# Substitutions in a nanobody against an archaeal ACT domain-containing protein

The target is an ACT domain-containing protein from Archaea.

Target sequence: MHKVDVVKLDSKGRILIPIDIRKTLGLREGMYLLLVADSERNEVRLTPFIDSGVKLARITVGLKDAPGALARIAGILAEIGVDLLFSESRTIRRGEEAEWIAVADLTNCNLDLDTMKEKLLADGRAISVRIEVYK

Starting nanobody, numbered sequentially rather than by an antibody scheme: QVQLQESGGGLVQPGGSLRLSCAASGSIAGIKFLGWYRQPPGKQREWVATILSNGGAGYADSVKGRFAISRDNAKNTVYLQMNDLKPEDTAVYYCNARGNFRNSWGQGTQVTVSS

Structure prediction before any mutation:
């Protein structure tokens, strides 16, 4: 059975998740939630993380718009211990350039950010790389 | 979390072929990235091949043209066809699945290429 409620956005775009829903889902202060907006369905999905103490980052990769290019980037990330929690790609110029965005858990990655960027650019053959750690 | 079990490793002569299998405990149809990795003796684990949910595949330069990754969603299995094997392909081969909160790794299967 679904739990259902109605919540109202405040002036800063915040909502309060009702306490009965928080208890049912085990949501606690300080937890990260993965937020995925689906504009086609006009929906937002929030998924809590099971583990605490994670190091999270958004990784944005420009790459050639070809199937093997993404597979190479993803392969390198797993090789260096990066867990992918969410990823999505979009074509910038068909047959030429695509953009890949991922939310990643870096907890088990021993490389610093500059080394990760260099490896993705060189071994991964990325066109561009940006890594932004969530605070 | 999906559990993964590799099989099909063994001893093979240079130039030979092997087909590795990775059986999943659940559906792989929604898993975006499935891949094979290997750890040669005394070296770090390295990427071998990845297959996307749409069938697009990528390979490390050292195996491109010799290895082929494939997936059978009906059998929840990922394959690695390895042809023209060389002594430097000797390693423990691991299957990996990603698209959930954690990477899932198998226990590994030993491939030894030697005369």
């Amino acid at each position: 059975m679904h739990k259902v409620d109605v919540v109202k956005l405040d002036s800063k775009g915040r909502i309060l998740i009702p306490i009965d829903i928080r208890k049912t889902l085990g949501l606690r202060e300080g937890m990260y939630l993965l937020l995925v907006a689906d504009s086609e369905r006009n929906e937002v999905r929030l998924t809590p993380f099971i583990d605490s103490g994670v190091k999270l980052a958004r990784i944005t990769v420009g790459l050639k718009d070809a199937p093997g290019a993404l597979a190479r980037i993803a392969g390198i990330l797993a090789e260096i211990g990066v867990d992918l929690l969410f990823s999505e790609s979009r074509t910038i110029r068909r047959g030429e350039e695509a953009e890949w965005i991922a939310v990643a858990d870096l907890t088990n990655c021993n490389l610093d950010l500059d080394t990760m960027k260099e490896k993705l650019l060189a071994d991964g053959r990325a066109i561009s790389v940006r890594i932004e750690v969530y605070k | 979390q999906v559990q993964l079990q590799e099989s099909g490793g063994g001893l093979v002569q240079p130039g030979g072929s092997l087909r590795l299998s990775c059986a999943a405990s659940g559906s792989i149809a929604g898993i975006k990235f499935l891949g094979w990795y290997r750890q040669p003796p005394g070296k770090q684990r390295e990427w071998v091949a990845t297959i996307l949910s749409n069938g697009g595949a990528g390979y490390a330069d050292s195996v491109k043209g010799r290895f082929a990754i494939s997936r059978d969603n009906a059998k929840n299995t990922v394959y690695l066809q390895m042809n023209d094997l060389k002594p430097e392909d000797t390693a423990v081969y691991y299957c990996n699945a990603r698209g959930n909160f954690r990477n899932s790794w198998g226990q590994g299967t030993q491939v030894t290429v030697s005369s």

All structures and outcomes here are computational predictions, unconfirmed by experiment.

## 1. Thr50→Pro

Thr50→Pro, in the binder's CDR2, sharply decreases predicted affinity relative to the starting design. Thr50 rests against Ala71 in a target helix, whereas the proline variant cannot be placed reliably on the target. Proline restricts the backbone and lacks an amide hydrogen, so it may distort the strand that presents this part of the binding surface.

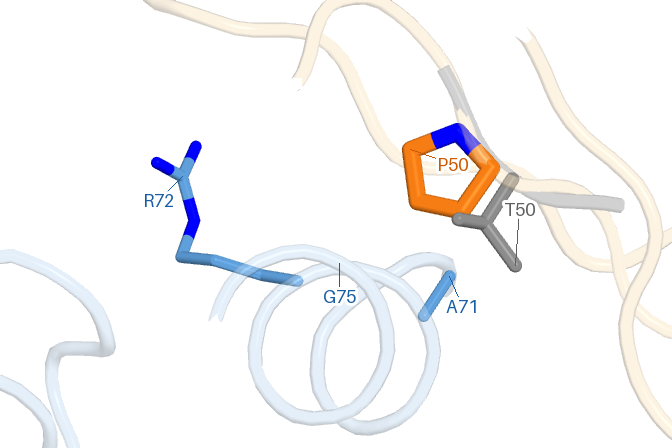
Thr50→Pro, with the old side chain in gray, the new one in orange, and target residues Ala71, Arg72 and Gly75 in blue. Dashes in these pictures mark polar contacts in a single prediction; some don't hold up in repeat predictions, and the text doesn't count them.

## 2. Phe33→Met

With Phe33→Met in CDR1, predicted binding is much weaker. Phe33 nestles into a hydrophobic patch formed by the target's Leu70, Ala74, Leu84 and Trp100, and with methionine the binding mode becomes uncertain. Methionine is also nonpolar, but its flexible chain probably cannot replace a broad, rigid ring.

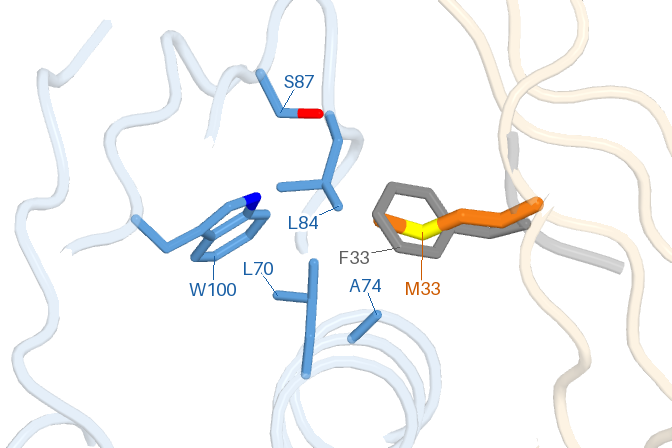
Phe33→Met beside target residues Leu70, Ala74, Leu84, Ser87 and Trp100.

## 3. Phe33→Val

The Phe33→Val variant scores far below the starting design. No dependable complex emerges once the ring is taken from its hydrophobic patch. Valine is short and branched, and likely cannot span the target surface from Leu70 to Trp100, which suggests that size and shape matter along with hydrophobicity.

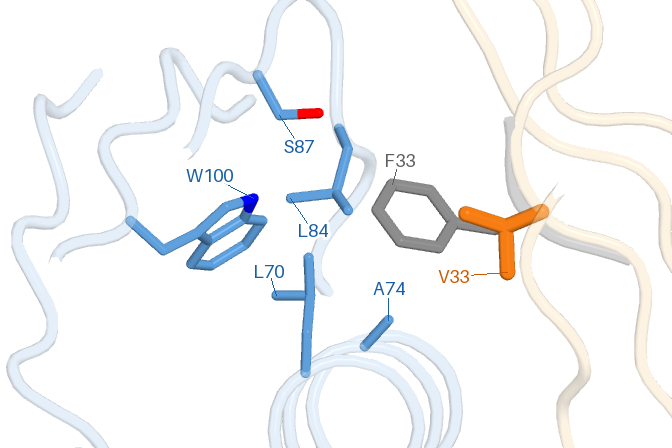
Phe33→Val with the target's Leu70, Ala74, Leu84, Ser87 and Trp100.

## 4. Gly58→Tyr

The modelled interface deteriorates severely with Gly58→Tyr in CDR2. Gly58 only grazes the target's Gly68 and Ala71, yet the tyrosine variant has no well-defined placement. Having no side chain may be what lets this position approach the helix, leaving little room for an aromatic ring.

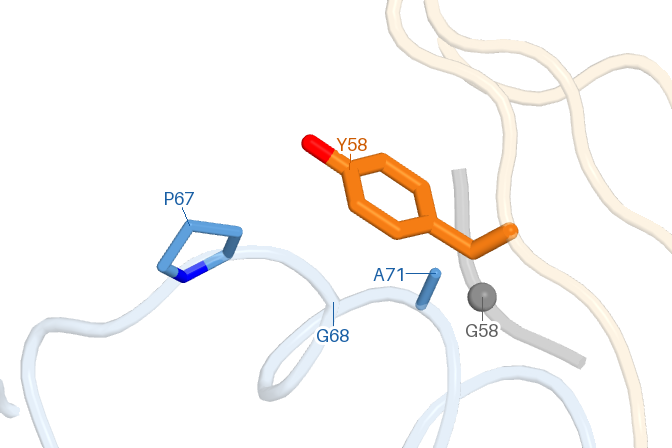
Gly58→Tyr near target residues Pro67, Gly68 and Ala71.

## 5. Leu52→Ser

Leu52→Ser in CDR2 makes the modelled interaction much weaker. Leu52 lies against the target's Leu70 and Ala71, sharing Leu70 with the binder's Phe33. With serine the complex is uncertain, plausibly because a small polar group cannot cover that nonpolar surface.

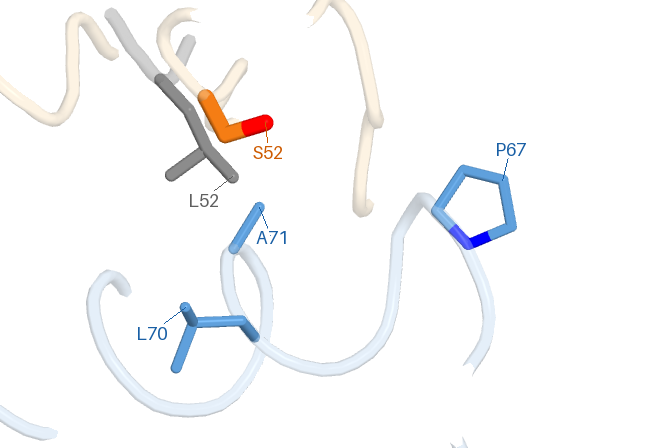
Leu52→Ser alongside target residues Pro67, Leu70 and Ala71.

## 6. Arg102→Ile

Arg102→Ile in CDR3 leaves predicted affinity essentially unchanged. Neither residue makes a persistent contact with the target, which may be why trading a charge for a hydrophobic group matters so little. The starting design remains the current lead.

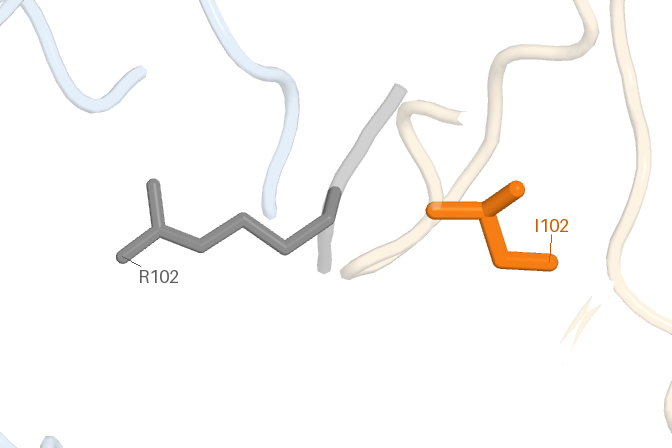
Arg102→Ile, with the old binder superimposed on the new pose and no target residue near enough to draw.

## 7. Thr50→Tyr

Predicted binding is far weaker with Thr50→Tyr. The compact threonine fits against the target's Ala71, while the tyrosine variant finds no convincing arrangement. The ring probably crowds the helix. Together with the proline result, this suggests that the position needs a small residue with an ordinary backbone.

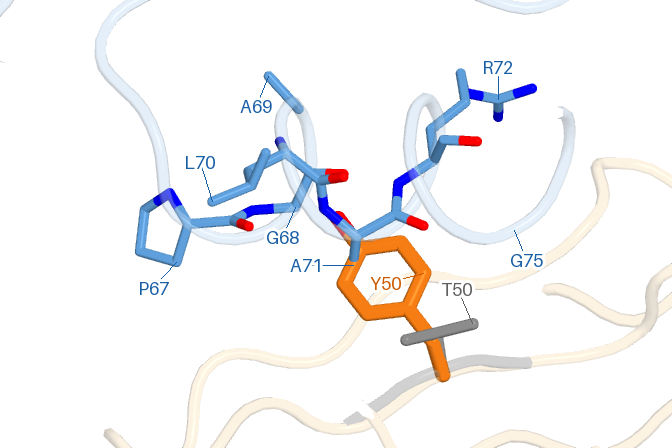
Thr50→Tyr overlaid on the earlier design's pose, with target residues including Gly68, Ala71, Arg72 and Gly75.

## 8. Phe33→His

Phe33→His causes a large decrease in predicted affinity. The close fit of Phe33 against the target's Leu70, Ala74, Leu84 and Trp100 gives way to an unresolved binding mode. Histidine keeps a flat ring but is smaller and more polar, so aromaticity alone appears insufficient.

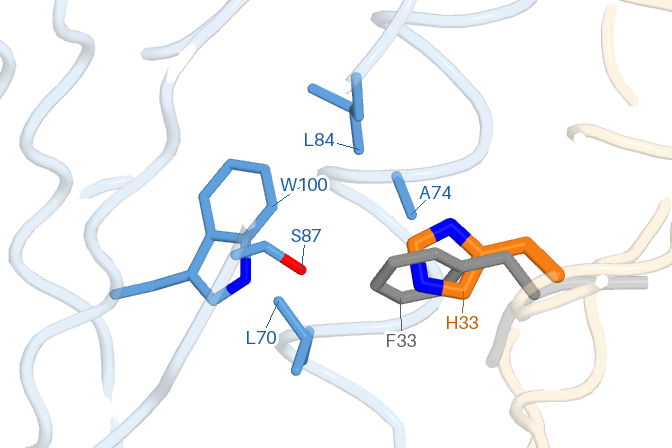
Phe33→His among target residues Leu70, Ala74, Leu84, Ser87 and Trp100.

## 9. Asn100→Asp

With Asn100→Asp in CDR3, predicted affinity increases, and this variant becomes the current lead. Asn100 brushes the target's Leu84 and Leu85, and aspartate extends that light contact to Phe86 and Ser87. The substitution adds a negative charge with little change of shape, but the aspartate forms no salt bridge or hydrogen bond with the target, so its contacts do not clearly explain the gain.

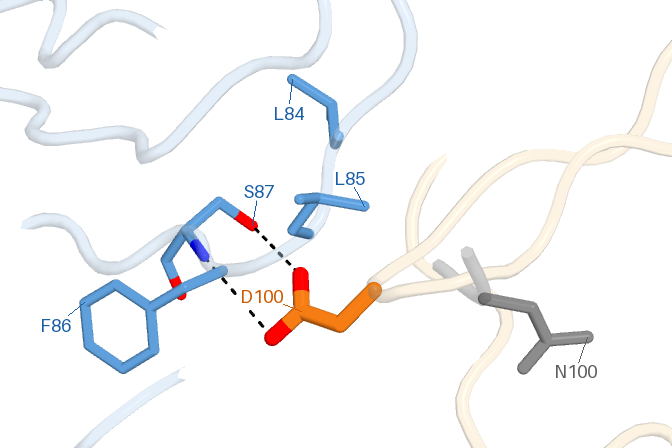
Asn100→Asp next to target residues Leu84, Leu85, Phe86 and Ser87.

## 10. Ala29→Ser

Ala29→Ser in CDR1 scores about level with the current lead and is not kept. Neither side chain engages the target consistently, so the added hydroxyl seems to have little to do. Elsewhere, the binder's Tyr37 gains a hydrogen bond to the backbone of target Gly75, without a net benefit.

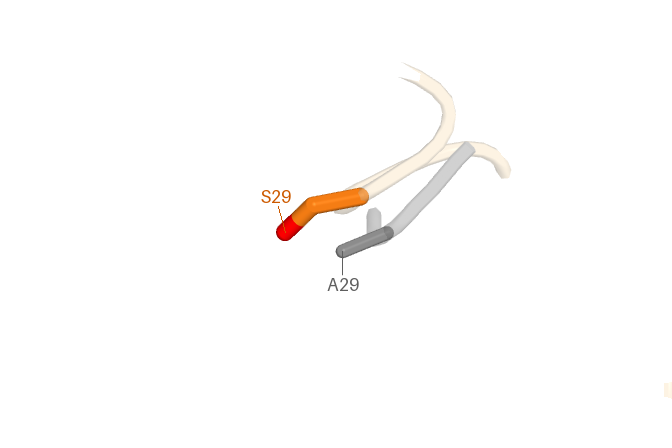
Ala29→Ser, with no target residue within drawing range.

## 11. Phe33→Arg

The modelled interaction gets far weaker with Phe33→Arg. The variant gives up the ring that fills the target patch around Leu70 and Trp100, and its placement is unreliable. Burying a charge among nonpolar residues is costly, and like methionine, valine and histidine, arginine probably lacks the right combination of shape and hydrophobicity.

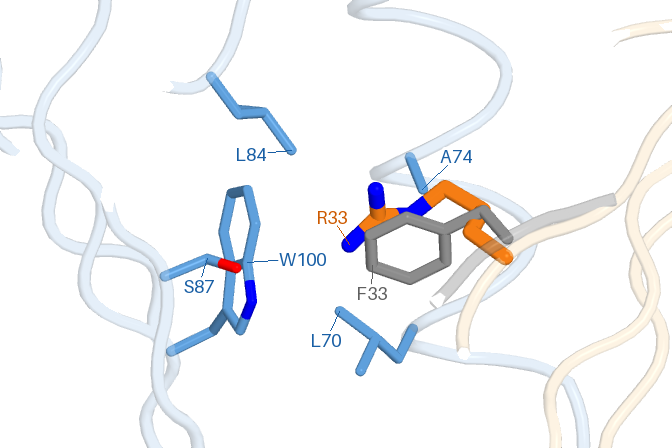
Phe33→Arg superimposed on the earlier design's pose, with target residues Leu70, Ala74, Leu84, Ser87 and Trp100.

## 12. Ala57→Leu

Predicted binding holds steady with Ala57→Leu in CDR2, so the current lead stays. Ala57 skims the target's Pro67, Gly68 and Ala71. Leu57 makes a main-chain hydrogen bond with the backbone of Gly68, and the binder's Tyr37 settles against target Gly75. Neither new contact uses the leucine side chain, so its extra bulk seems merely tolerated.

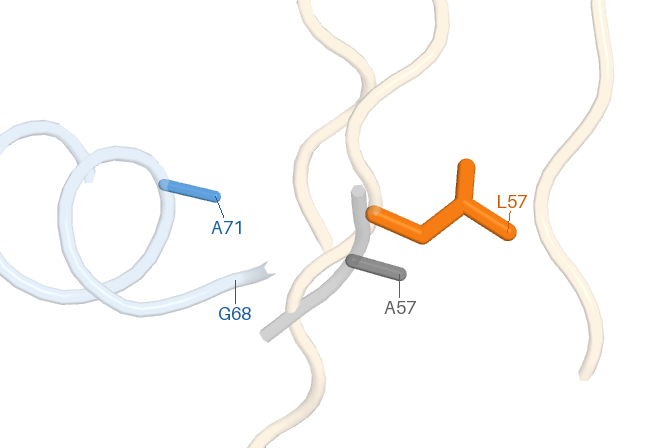
Ala57→Leu near target residues Gly68 and Ala71.

## 13. Leu52→Arg

Leu52→Arg scores far below the current lead. Leucine covers the target's Leu70 and Ala71, whereas arginine yields no trustworthy complex. Since both a small polar residue and a long charged one fare badly, a nonpolar side chain of about leucine's size is probably what suits this site.

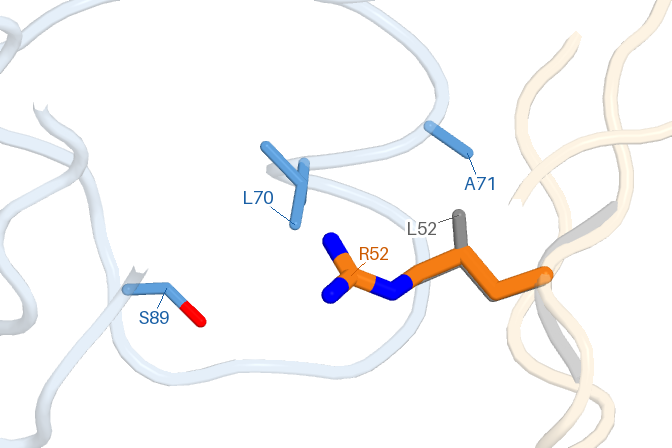
Leu52→Arg placed on the earlier design's pose, with target residues Leu70, Ala71 and Ser89.

## 14. Gly56→Ala

Gly56→Ala in CDR2 makes no appreciable difference to predicted affinity and is not carried forward. A glancing contact with target Ala71 is exchanged for an equally faint one with Gly68. This position appears to lie at the rim, with room for a methyl group but little to gain from it.

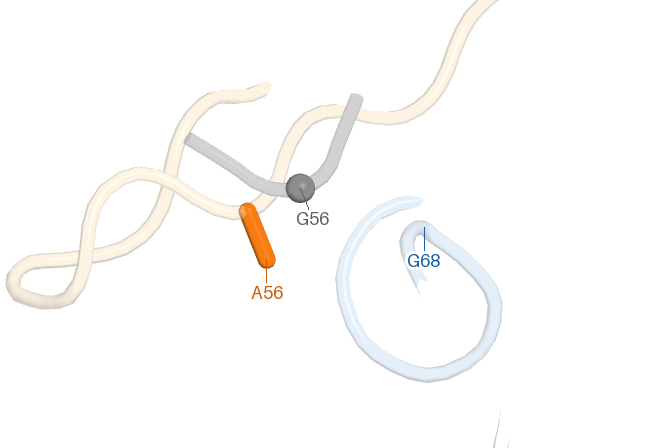
Gly56→Ala beside the target's Gly68.

## 15. Phe101→Thr

With Phe101→Thr in CDR3, the modelled interface deteriorates greatly. In the current lead, Phe101 presses against the target's Leu34, Thr47, Phe49 and Leu85, and its backbone hydrogen-bonds to that of Leu84. Threonine retains only a slight touch on Leu84, and is probably too short to reach this second, largely nonpolar patch.

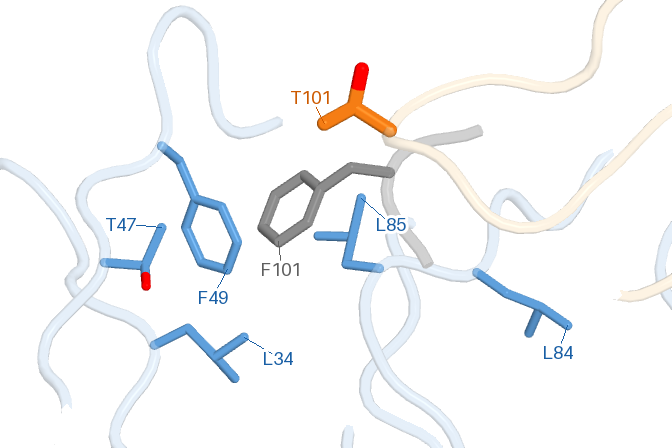
Phe101→Thr with target residues Leu34, Thr47, Phe49, Leu84 and Leu85.

## 16. Phe101→Ala

Predicted binding is weaker with Phe101→Ala, though the loss is smaller than with threonine. Alanine likewise gives up the ring's contacts and the backbone hydrogen bond, just grazing target Leu84. The binder's Arg98 also loses its salt bridge to target Asp83.

In exchange, Arg98 hydrogen-bonds to the backbone of target Ala74, and the binder's Tyr37 lies against target Gly75 and hydrogen-bonds to its backbone. These helix contacts may soften the loss.

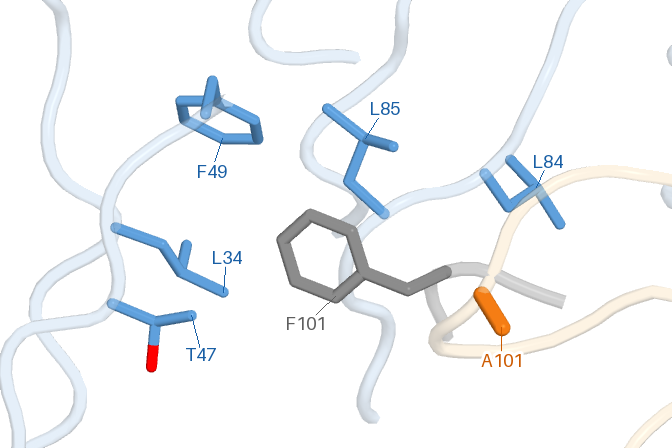
Phe101→Ala with the target's Leu34, Thr47, Phe49, Leu84 and Leu85.

## 17. Arg98→Gln

The modelled interface improves with Arg98→Gln in CDR3, and the current lead now carries Arg98→Gln + Asn100→Asp. Arg98 leans on target Ala78, hydrogen-bonds to the backbone of Val82 and forms a salt bridge with Asp83. Glutamine instead sits against Ala74 and Ala78 and hydrogen-bonds to the backbone of Ala74.

Other binder residues adjust: Tyr37 meets target Gly75, Arg102 meets Asp83, and Asn103 takes over the hydrogen bond to Val82, while Phe101 loses touch with Leu34. The shorter, neutral amide may fit the helix better and leave room for its neighbours, outweighing the lost salt bridge.

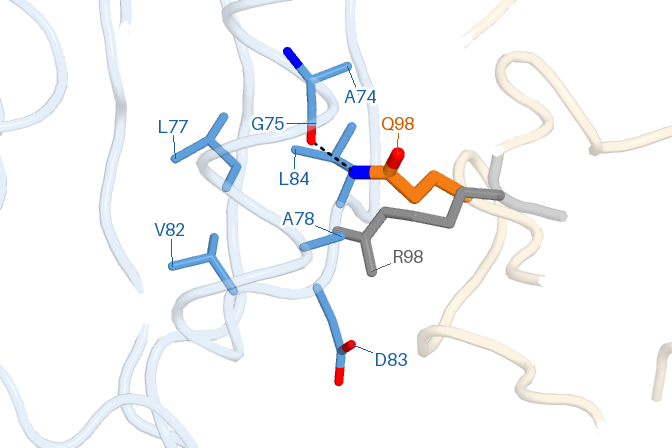
Arg98→Gln with target residues including Ala74, Gly75, Ala78, Val82 and Asp83.

## 18. Asp100→Ser

Asp100→Ser scores about the same as the current lead, so aspartate stays. Asp100 lightly contacts the target's Leu84 and Leu85, and serine reaches only Leu84. With Gln98 present, the binder apparently does not need a negative charge here, which cautions against explaining the earlier gain by charge alone.

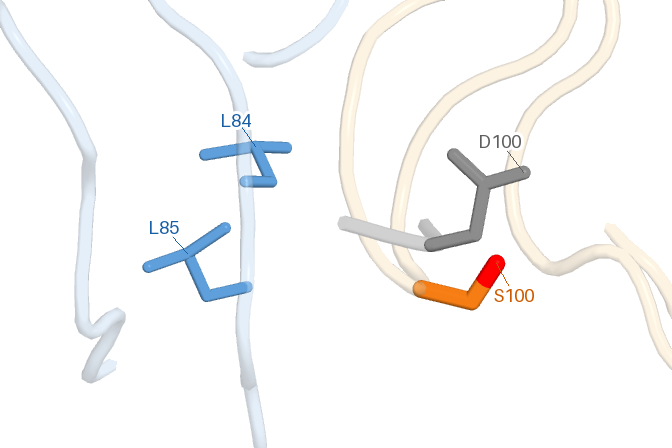
Asp100→Ser near target residues Leu84 and Leu85.

## The final design and what the target wants

The best design carries Arg98→Gln + Asn100→Asp. Its predicted binding is much stronger than that of the starting nanobody, and its interface is modelled with confidence.

Final sequence: QVQLQESGGGLVQPGGSLRLSCAASGSIAGIKFLGWYRQPPGKQREWVATILSNGGAGYADSVKGRFAISRDNAKNTVYLQMNDLKPEDTAVYYCNAQGDFRNSWGQGTQVTVSS

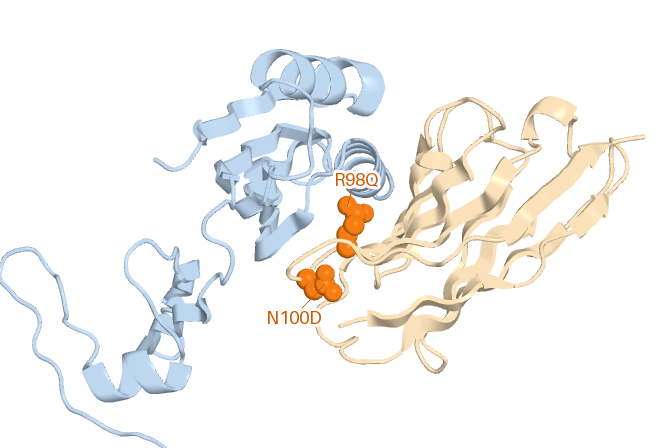
The whole final complex, with the target in pale blue, the binder in pale orange, and the substituted Gln98 and Asp100 side chains as orange spheres.

The predictions favor a well-fitted hydrophobic centre, with binder Phe33 on the target's Leu70, Ala74, Leu84 and Trp100, and binder Leu52 on Leu70 and Ala71. They also favor keeping Phe101. Its replacements were costly before Gln98 was introduced, although it is not among the main contacts of the final model. Close to target Ala71, small binder residues such as Thr50 and Gly58 are preferred. In CDR3, glutamine is favored over arginine at 98 and aspartate over asparagine at 100, where serine does about as well as aspartate alongside Gln98.

Polar contacts surround this centre in the final model. From binder to target, Lys32 hydrogen-bonds to Ser87, Tyr37 to Gly75, the backbones of Trp47 and Tyr59 to Glu79 and Arg72 respectively, and Asn103 to Val82 and Asp83. Binder Asp61 forms salt bridges with Arg72 and Arg125, and the framework rings of Tyr37 and Trp47 lie along the target helix. These positions were not varied, so their importance is inferred from contacts alone.

The predictions disfavor methionine, valine, histidine or arginine at binder position 33, polar or charged residues at 52, small residues at 101, proline at 50, and bulky rings at 50 or 58. The substitutions tried at 29, 56, 57 and 102 are tolerated but bring no predicted gain.